Side-chain replacements in an antibody Fv directed at ribosomal protein uL22

The target is protein uL22 from the large ribosomal subunit of Thermus thermophilus: MEAKAIARYVRISPRKVRLVVDLIRGKSLEEARNILRYTNKRGAYFVAKVLESAAANAVNNHDMLEDRLYVKAAYVDEGPALKRVLPRARGRADIIKKRTSHITVILGEKHGK

The starting binder is an antibody Fv, with one heavy-chain and one light-chain variable domain: VH: QVQLVQSGAEVKKPGASVKVSCKASGYKYTGFYMHWVRQAPGQGLEWMGRISGFDGDTKYAPRLQDRVTMTRDTSTSTVYMELSSLRSEDTAVYYCARSLLFMDSMAYWGQGTTVTVSS VL: DVVMTQSPLSLPVTLGQPASISCKSSQSLEFFDGLYMLNWFQQRPGQSPRRLIYEASTRDSGVPDRFSGSGSGTDFTLKISRVEAEDVGVYYCMQNLQLPLTFGQGTRLEIK

Computed backbone of the complex, before any changes:
């Protein structure tokens, strides 16, 4: 039994979010919460939202036991880039790309092993 | 639906303590913060602190940290806020309010508990 | 502490007309690129507060689309496109960028 949550079109680059998801992959829910509490990276905000959404789904919709949850899978897919126009002096403008991410967390339930 | 039910109104004398309870119903998920916010008569909202449903970690507003204690009883899904050394200016409605863990935005609010401190 | 300043403090409005409430913070509420940690609450007479808006512009579930939030940096606005009788109450902004969480003074909306 698994419980899943996805956040799509998150305005943070996949590389930055992957640093955070790599820290929690394979951890118990308790360990993952503690890691995110002390992770001083912007990606931790979004990963925490997805983690807790998956945990609520696990408990409320799948009747899984919260104290047995662990991060079975966590990964980041690249979303579409958002183009921004950056005004410059003398009528010039730069086009910069702001990358987005799709964040997926899948929780499993440990069964006494 | 999360429903937060608080204990009843209290009348206290200066120097006493008050302990207000907040019971969550609906489900036993612990991935939340329970916040306490108070409102003196005719005044605005003041955040007092929060306690984690996950591990009981607490953060208190600096103005109140020497007088406030927040605890939880996971077996009854109840959070408590205790305020000591009461003064007349502590007369207020005390609300519990719940946010997701790590998300300090209160989505669900209790009905409020009136605490009156008078000599 | 982040100081939150609302204006106006009292807002009489004719039914069916728009209303606008300003909230200013003593420092930027940007958490990162375009995400602002600013919330709006409504407190109807005799009731508990109700969250309307979080992350500056995201409407909470069940909040009518006549409510909208906007702003960036230190300046934020709550707009009601067409005020209804049920909108009477006090509106608070709150920052959740850092602890302690701090509220504006409140804006009392009344029907004139």
């Amino acid at each position: 039994m698994e419980a899943k949550a996805i956040a799509r079109y998150v305005r943070i680059s996949p590389r930055k979010v992957r640093l955070v998801v790599d820290l929690i992959r394979g951890k118990s829910l308790e360990e993952a919460r503690n890691i995110l509490r002390y992770t001083n990276k912007r990606g931790a905000y979004f990963v925490a939202k997805v983690l807790e959404s998956a945990a609520a789904n696990a408990v409320n919709n799948h009747d899984m036991l919260e104290d047995r949850l662990y991060v079975k899978a966590a990964y980041v897919d690249e979303g579409p880039a958002l183009k921004r126009v950056l005004p410059r002096a003398r009528g010039r403008a730069d086009i910069i790309k702001k990358r987005t991410s799709h964040i997926t967390v899948i929780l499993g339930e440990k069964h006494g092993k | 639906q999360v429903q937060l039910v608080q204990s009843g109104a209290e009348v206290k004398k200066p120097g006493a303590s008050v302990k207000v309870s907040c019971k969550a119903s609906g489900y036993k998920y612990t991935g939340f913060y329970m916040h306490w916010v108070r409102q003196a008569p005719g005044q605005g909202l003041e955040w007092m602190g929060r306690i984690s449903g996950f591990d009981g970690d607490t953060k208190y507003a600096p103005r109140l940290q020497d007088r406030v204690t927040m605890t939880r009883d996971t077996s009854t899904s109840t959070v408590y806020m205790e305020l000591s050394s009461l003064r007349s200016e502590d007369t207020a409605v005390y609300y519990c309010a719940r946010s997701l863990l790590f998300m300090d935005s209160m989505a669900y609010w209790g009905q409020g508990t009136t605490v009156t401190v008078s000599s | 502490d982040v100081v939150m300043t609302q204006s106006p403090l009292s807002l009489p409005v004719t039914l069916g007309q728009p209303a606008s409430i300003s909230c200013k913070s003593s420092q930027s509420l940007e958490f990162f690129d375009g995400l602002y940690m600013l919330n709006w609450f409504q407190q109807r007479p005799g009731q508990s507060p109700r969250r309307l808006i979080y992350e500056a512009s995201t409407r909470d579930s069940g909040v009518p689309d006549r409510f909208s939030g906007s702003g960036s940096g230190t300046d934020f606005t709550l707009k009601i496109s067409r005020v209804e009788a049920e909108d009477v109450g006090v509106y608070y902004c709150m920052q959740n960028l850092q602890l302690p969480l701090t509220f504006g003074q409140g804006t009392r909306l009344e029907i004139k």

Residues are numbered sequentially along each chain, without an antibody numbering scheme. All the structures and effects on binding described here come from computational prediction, and none has been measured in a laboratory.

The site is mostly helical. The heavy-chain loops cover a surface where the target's charged Glu30, Arg33, Arg37, Glu52 and Glu66 mix with the small side chains of Ala48, Ala55 and Ala56. The light-chain loops gather around the target's aromatic pair, Tyr45 and Phe46, and form salt bridges to its Lys49 and Lys98. Each round makes one or more replacements in the parent sequence, meaning the best design so far, and is judged against it.

Round 1 combines heavy-chain Tyr27 to His, heavy-chain Asp57 to Ser and light-chain Asp60 to Ala. Tyr27 rests against target Asn60, Asp57 only grazes target Arg37, and Asp60 has no lasting contact with the target. Our model suggests that the three together enhance recognition of the target, and all enter the parent sequence. His27 lies against target Val59 and hydrogen-bonds to Asp63, while heavy-chain Phe54 gains a contact with target Asn34. Ser57 still only grazes Arg37, and Ala60 stays out of contact. An imidazole is a good hydrogen-bond partner for a carboxylate, but this round alone cannot assign the gain to any one replacement.

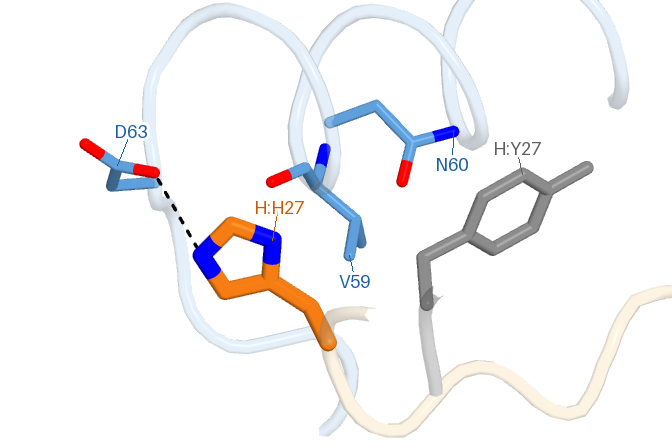
Heavy-chain Tyr27 to His, with the old side chain in gray, the new one in orange, and target Val59, Asn60 and Asp63 in blue. Each close-up shows one of several predicted models, with close polar atoms joined by dashes; the text follows the consensus of the predictions, so the two can differ.

Round 2 makes three heavy-chain replacements: His27 to Ile, Lys28 to Arg and Phe54 to Asp. In the parent, His27 engages target Val59 and Asp63, Lys28 brushes target Val59 and Glu66, and Phe54 lies across target Glu30, Arg33 and Asn34. With these replacements, predicted binding weakens sharply, and the parent stands. The Fv can no longer be placed reliably on the target. Isoleucine has no side-chain hydrogen bond to offer, and aspartate would put a negative charge near Glu30 in place of a broad ring. Either might contribute, but their effects cannot be separated.

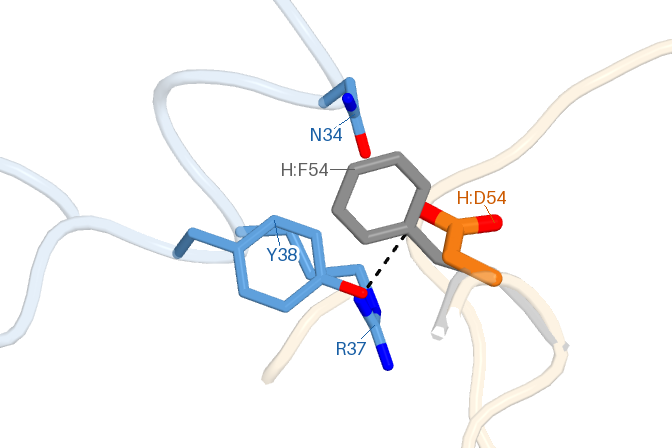
Heavy-chain Phe54 to Asp, with the old binder overlaid on the new pose and target Asn34, Arg37 and Tyr38 drawn.

Round 3 changes light-chain Phe32 to Ile. The ring touches target Arg11, Ile12, Arg42 and Phe46. Assessed against the target, the variant shows essentially no change in predicted affinity, and Phe32 is retained. Isoleucine keeps these partners except Arg11, and neighboring contacts shift in both directions. A branched aliphatic side chain can apparently cover this patch about as well as a ring.

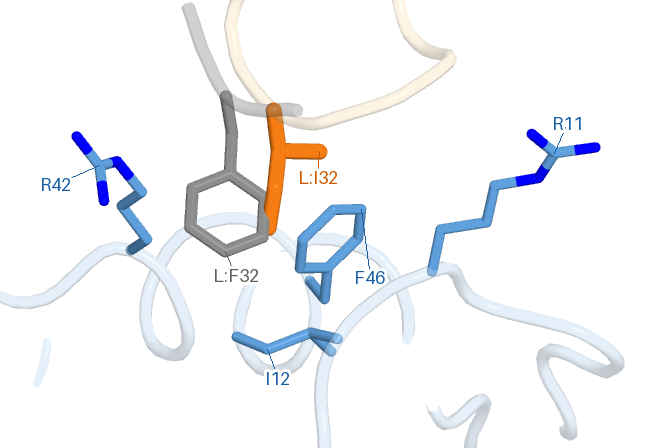
Light-chain Phe32 to Ile beside target Arg11, Ile12, Arg42 and Phe46.

Round 4 returns heavy-chain Ser57 to Asp, at a position in marginal contact with target Arg37. The computed effect on binding is strongly detrimental, so serine stays. No dependable bound arrangement emerges. This reversal shows that Ser57 matters in the current parent, though the contacts do not explain why: a nearby arginine might be expected to welcome aspartate, and the starting design accommodates it.

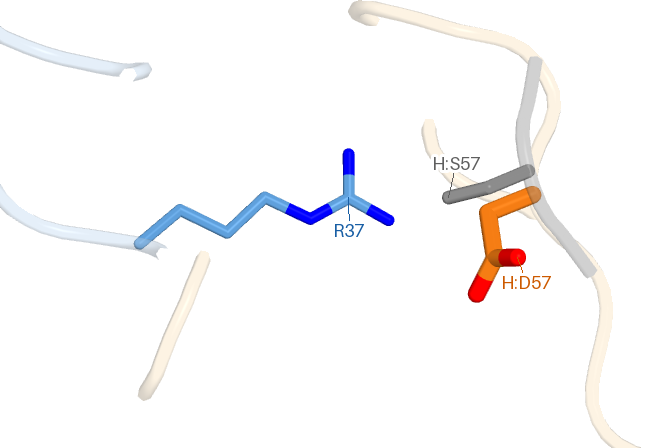
Heavy-chain Ser57 to Asp, shown with target Arg37.

Round 5 changes light-chain Met37, which leans on target Tyr45, to Gly. With this replacement, the modelled Fv appears to bind about as tightly, and the parent is unchanged. Glycine loses the contact, while light-chain Phe32 picks up target Asn40 and Lys41 and some heavy-chain contacts rearrange. Other binder side chains also surround Tyr45, which may make the methionine dispensable.

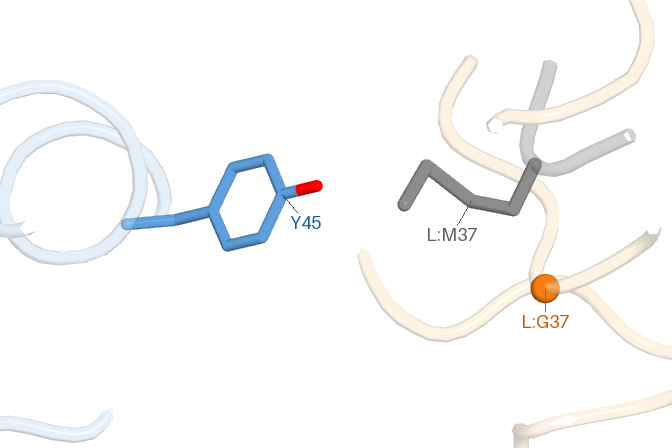
Light-chain Met37 to Gly, shown with target Tyr45.

Round 6 changes heavy-chain Leu100 to Asn. The leucine, in the third heavy-chain binding loop, sits against target Glu52. The Asn100 variant is predicted to bind much worse and is set aside. Asparagine makes no persistent target contact. Among other shifts, heavy-chain Leu101 loses target Arg33, and heavy-chain His27 trades its hydrogen bond to target Asp63 for one to the Asn60 backbone. A plausible reading is that the short amide gives up leucine's bulk without reaching a polar partner.

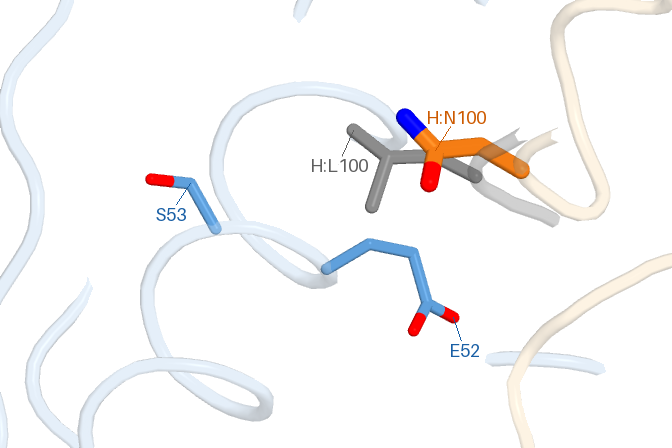
Heavy-chain Leu100 to Asn, shown with target Glu52 and Ser53.

Round 7 changes heavy-chain Met103 to Tyr. The methionine contacts target Tyr45, Ala48 and Lys49. Our model suggests that the replacement has little effect on recognition, and it is not adopted. The new ring keeps Tyr45 and Lys49 but loses Ala48, so this position seems to accept more than one large, mostly nonpolar shape.

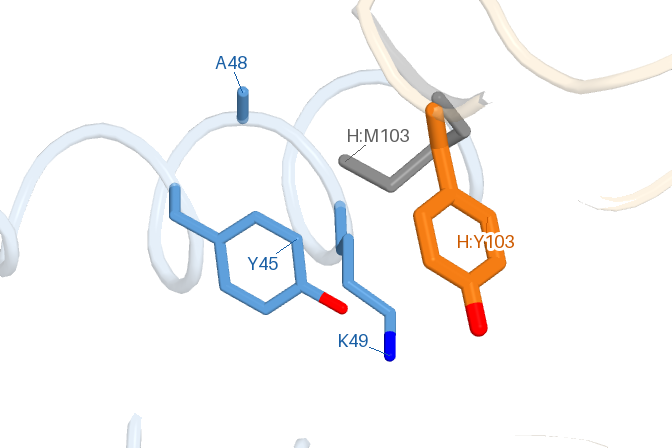
Heavy-chain Met103 to Tyr beside target Tyr45, Ala48 and Lys49.

Round 8 changes heavy-chain Leu101, which lies against target Arg33 and Glu52, to His. With histidine, predicted binding weakens greatly, and leucine is kept. The complex becomes too uncertain for new contacts to be read. Arginine and glutamate carry their charges on hydrocarbon stems, and leucine may fit against those stems in a way that a flat, polar ring cannot.

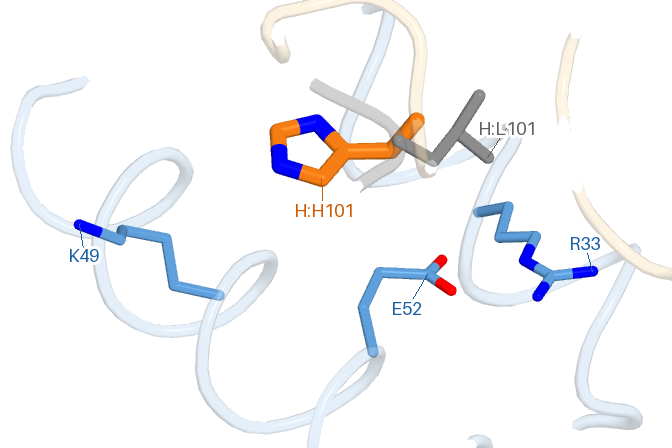
Heavy-chain Leu101 to His, shown with target Arg33, Lys49 and Glu52.

Round 9 changes heavy-chain Phe102 to Asp. The phenyl ring contacts target Arg33, Arg37 and Ala48. This variant shows a large loss in computed affinity and is discarded. The prediction settles on no trustworthy placement of the Fv. Although the arginines might seem to invite an acid, they probably serve here as a packing surface, which a small, strongly hydrated carboxylate covers poorly.

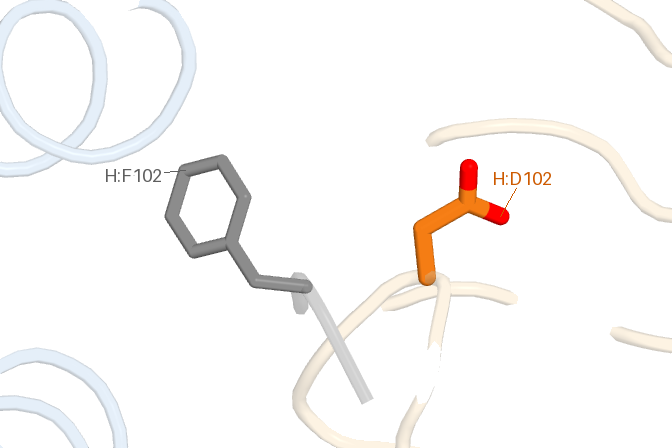
Heavy-chain Phe102 to Asp, with the old binder overlaid on the new pose and no target residue near enough to be drawn.

Round 10 changes heavy-chain Leu100, the neighbor of target Glu52, to His. The predicted effect on binding is roughly neutral, and the parent keeps leucine. Histidine only skims Glu52, and contacts elsewhere are both gained and lost. Close packing on Glu52 therefore seems not to be essential, and its loss cannot fully explain the asparagine result. The larger histidine may fill space that asparagine leaves empty.

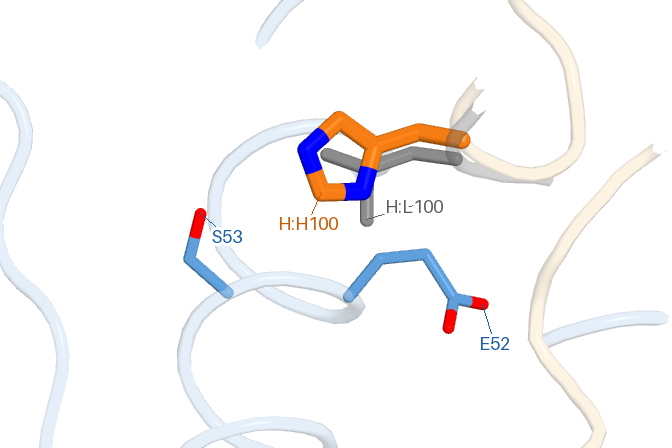
Heavy-chain Leu100 to His, shown with target Glu52 and Ser53.

Round 11 changes light-chain Glu55 to Gln. The glutamate hydrogen-bonds to target Tyr45 and forms a salt bridge with target Lys49. With glutamine, the modelled Fv appears to bind less tightly, so Glu55 remains. The hydrogen bond survives, but the salt bridge is gone. Because the two side chains are nearly the same shape, the missing charge is the likely cause.

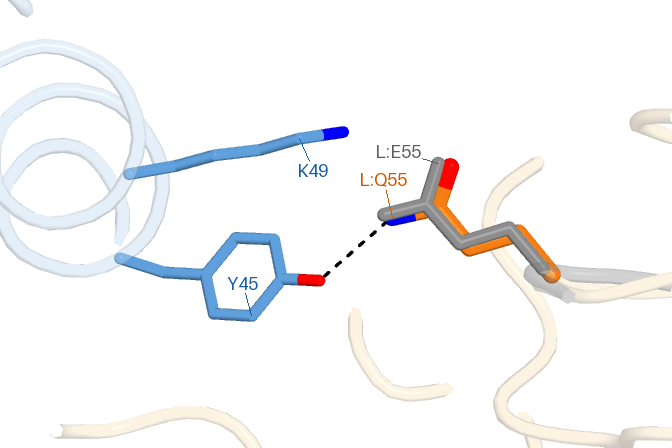
Light-chain Glu55 to Gln beside target Tyr45 and Lys49.

Round 12 changes heavy-chain Leu100 to Gln, again replacing the side chain that rests on target Glu52. The Gln100 variant is predicted to bind better and becomes the parent sequence. Glutamine preserves the Glu52 contact and adds hydrogen bonds to target Ser53 and the backbone of target Lys49. It is one methylene longer than asparagine, which probably lets its stem pack while its amide reaches partners on the helix.

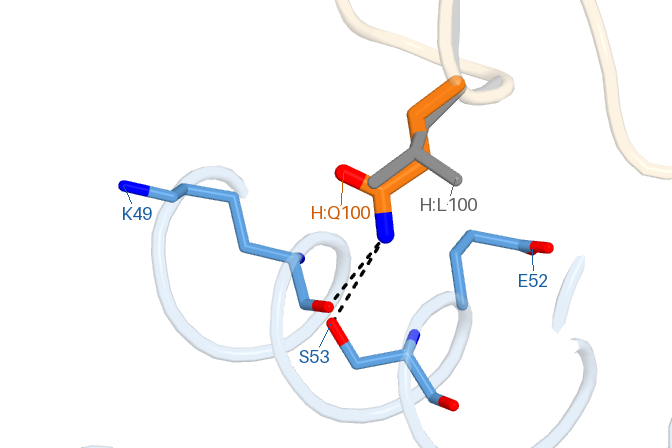
Heavy-chain Leu100 to Gln beside target Lys49, Glu52 and Ser53.

Round 13 returns heavy-chain His27 to Tyr. In this parent, histidine touches target Val59 and Asn60 and hydrogen-bonds to Asp63 and the Val59 backbone. Our model suggests that tyrosine hinders recognition, and His27 is retained. Tyrosine touches the same residues and still bonds to Asp63, with the backbone bond moving to Asn60. Elsewhere, heavy-chain Ser57 gains a hydrogen bond to target Arg37, and heavy-chain Met103 loses target Tyr45. The reversal supports a contribution from histidine itself, but such similar contacts offer no clear reason for the preference.

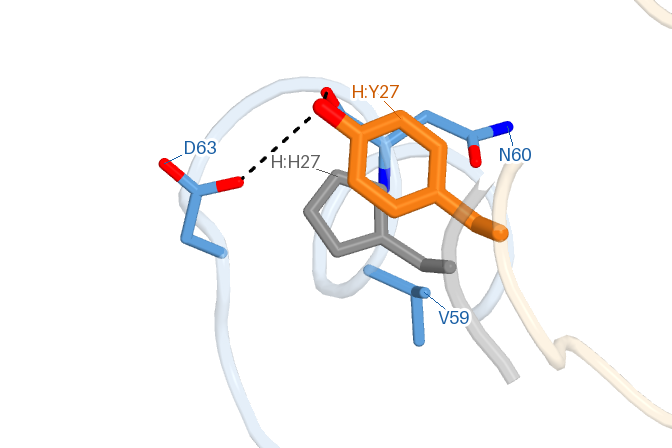
Heavy-chain His27 to Tyr beside target Val59, Asn60 and Asp63.

Round 14 changes heavy-chain Leu101, still seated on target Arg33 and Glu52, to Asn. With asparagine, computed binding weakens severely, and the parent stands. As with histidine here, the bound geometry is unreliable. Polar side chains of two different sizes have now fared badly, which suggests that this position depends on nonpolar packing.

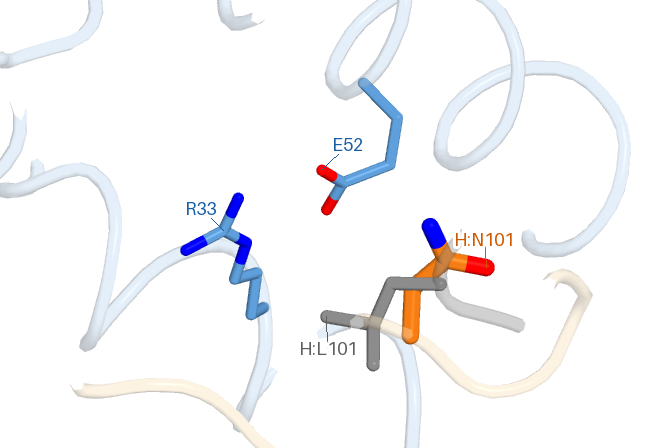
Heavy-chain Leu101 to Asn, shown with target Arg33 and Glu52.

Round 15 changes heavy-chain Gly31 to Asp. The glycine lies just within reach of target Arg33, Glu52 and Glu66. The variant shows a large loss in predicted affinity and is not carried forward. No credible complex is available to inspect. An added side chain may crowd this close approach, bring a negative charge too near the glutamates, or disturb a loop shape that glycine allows.

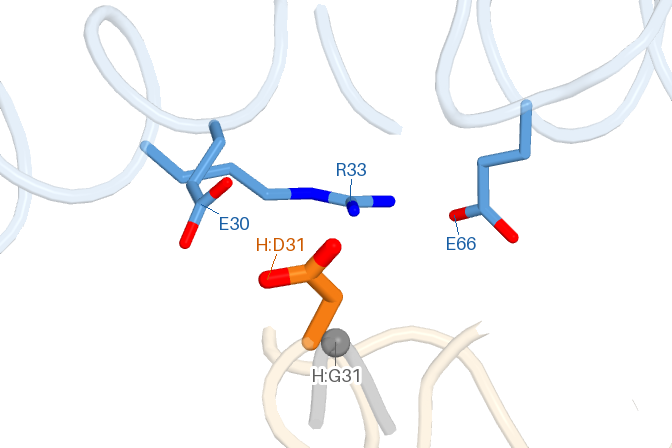
Heavy-chain Gly31 to Asp, with the old binder overlaid on the new pose and target Glu30, Arg33 and Glu66 drawn.

Round 16 changes light-chain Leu35 to Tyr. The leucine contacts target Tyr45 and Phe46. The predicted effect on binding is slightly favorable, and the replacement is kept. Tyrosine gives up Tyr45, retains Phe46, and both lies against target Arg11 and hydrogen-bonds to its backbone. The backbone of light-chain Gly34 also bonds to Arg11, and light-chain Phe31 gains target Arg42. The small benefit probably comes from a ring that maintains packing while carrying a hydroxyl out to a new partner.

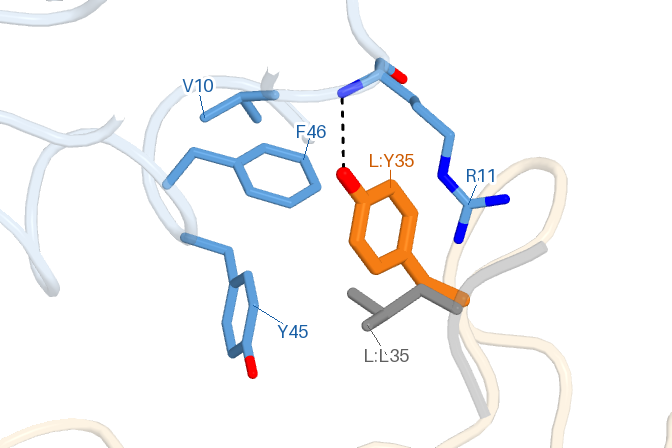
Light-chain Leu35 to Tyr beside target Val10, Arg11, Tyr45 and Phe46.

The best design carries heavy-chain His27, Ser57 and Gln100 with light-chain Tyr35 and Ala60. It is predicted to bind far better than the starting Fv, and its interface is modelled with confidence.

Its sequence is: VH: QVQLVQSGAEVKKPGASVKVSCKASGHKYTGFYMHWVRQAPGQGLEWMGRISGFDGSTKYAPRLQDRVTMTRDTSTSTVYMELSSLRSEDTAVYYCARSQLFMDSMAYWGQGTTVTVSS VL: DVVMTQSPLSLPVTLGQPASISCKSSQSLEFFDGYYMLNWFQQRPGQSPRRLIYEASTRASGVPDRFSGSGSGTDFTLKISRVEAEDVGVYYCMQNLQLPLTFGQGTRLEIK

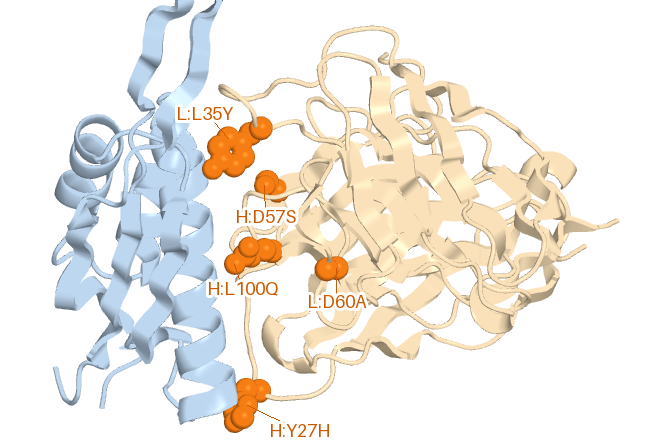
The whole final complex, with the target in pale blue, the binder in pale orange, and the side chains that differ from the start as orange spheres.

Against this target, the predictions favor nonpolar side chains at heavy-chain 101 and 102, where leucine and phenylalanine together cover target Arg33, Arg37, Ala48 and Glu52. Around them, they favor polar groups with suitable reach: heavy-chain Gln100 for target Ser53 and the Lys49 backbone, heavy-chain His27 near target Asp63, a negative charge at light-chain 55 for target Lys49 and, more modestly, light-chain Tyr35 for target Arg11. Heavy-chain Tyr29, Thr30, Phe54 and Asp55 and light-chain Phe31 and Asp33 also form the modelled interface, although none is tested alone. There is latitude at light-chain 32 and 37 and heavy-chain 103, which individually accept isoleucine, glycine and tyrosine, respectively.

The predictions disfavor polar replacements at heavy-chain 101, a short amide at heavy-chain 100, loss of the charge at light-chain 55, and aspartate at heavy-chain 31, 57 or 102. Each of those last three positions lies near a target arginine, so a neighboring positive charge is not, by itself, a sufficient reason to introduce an acid.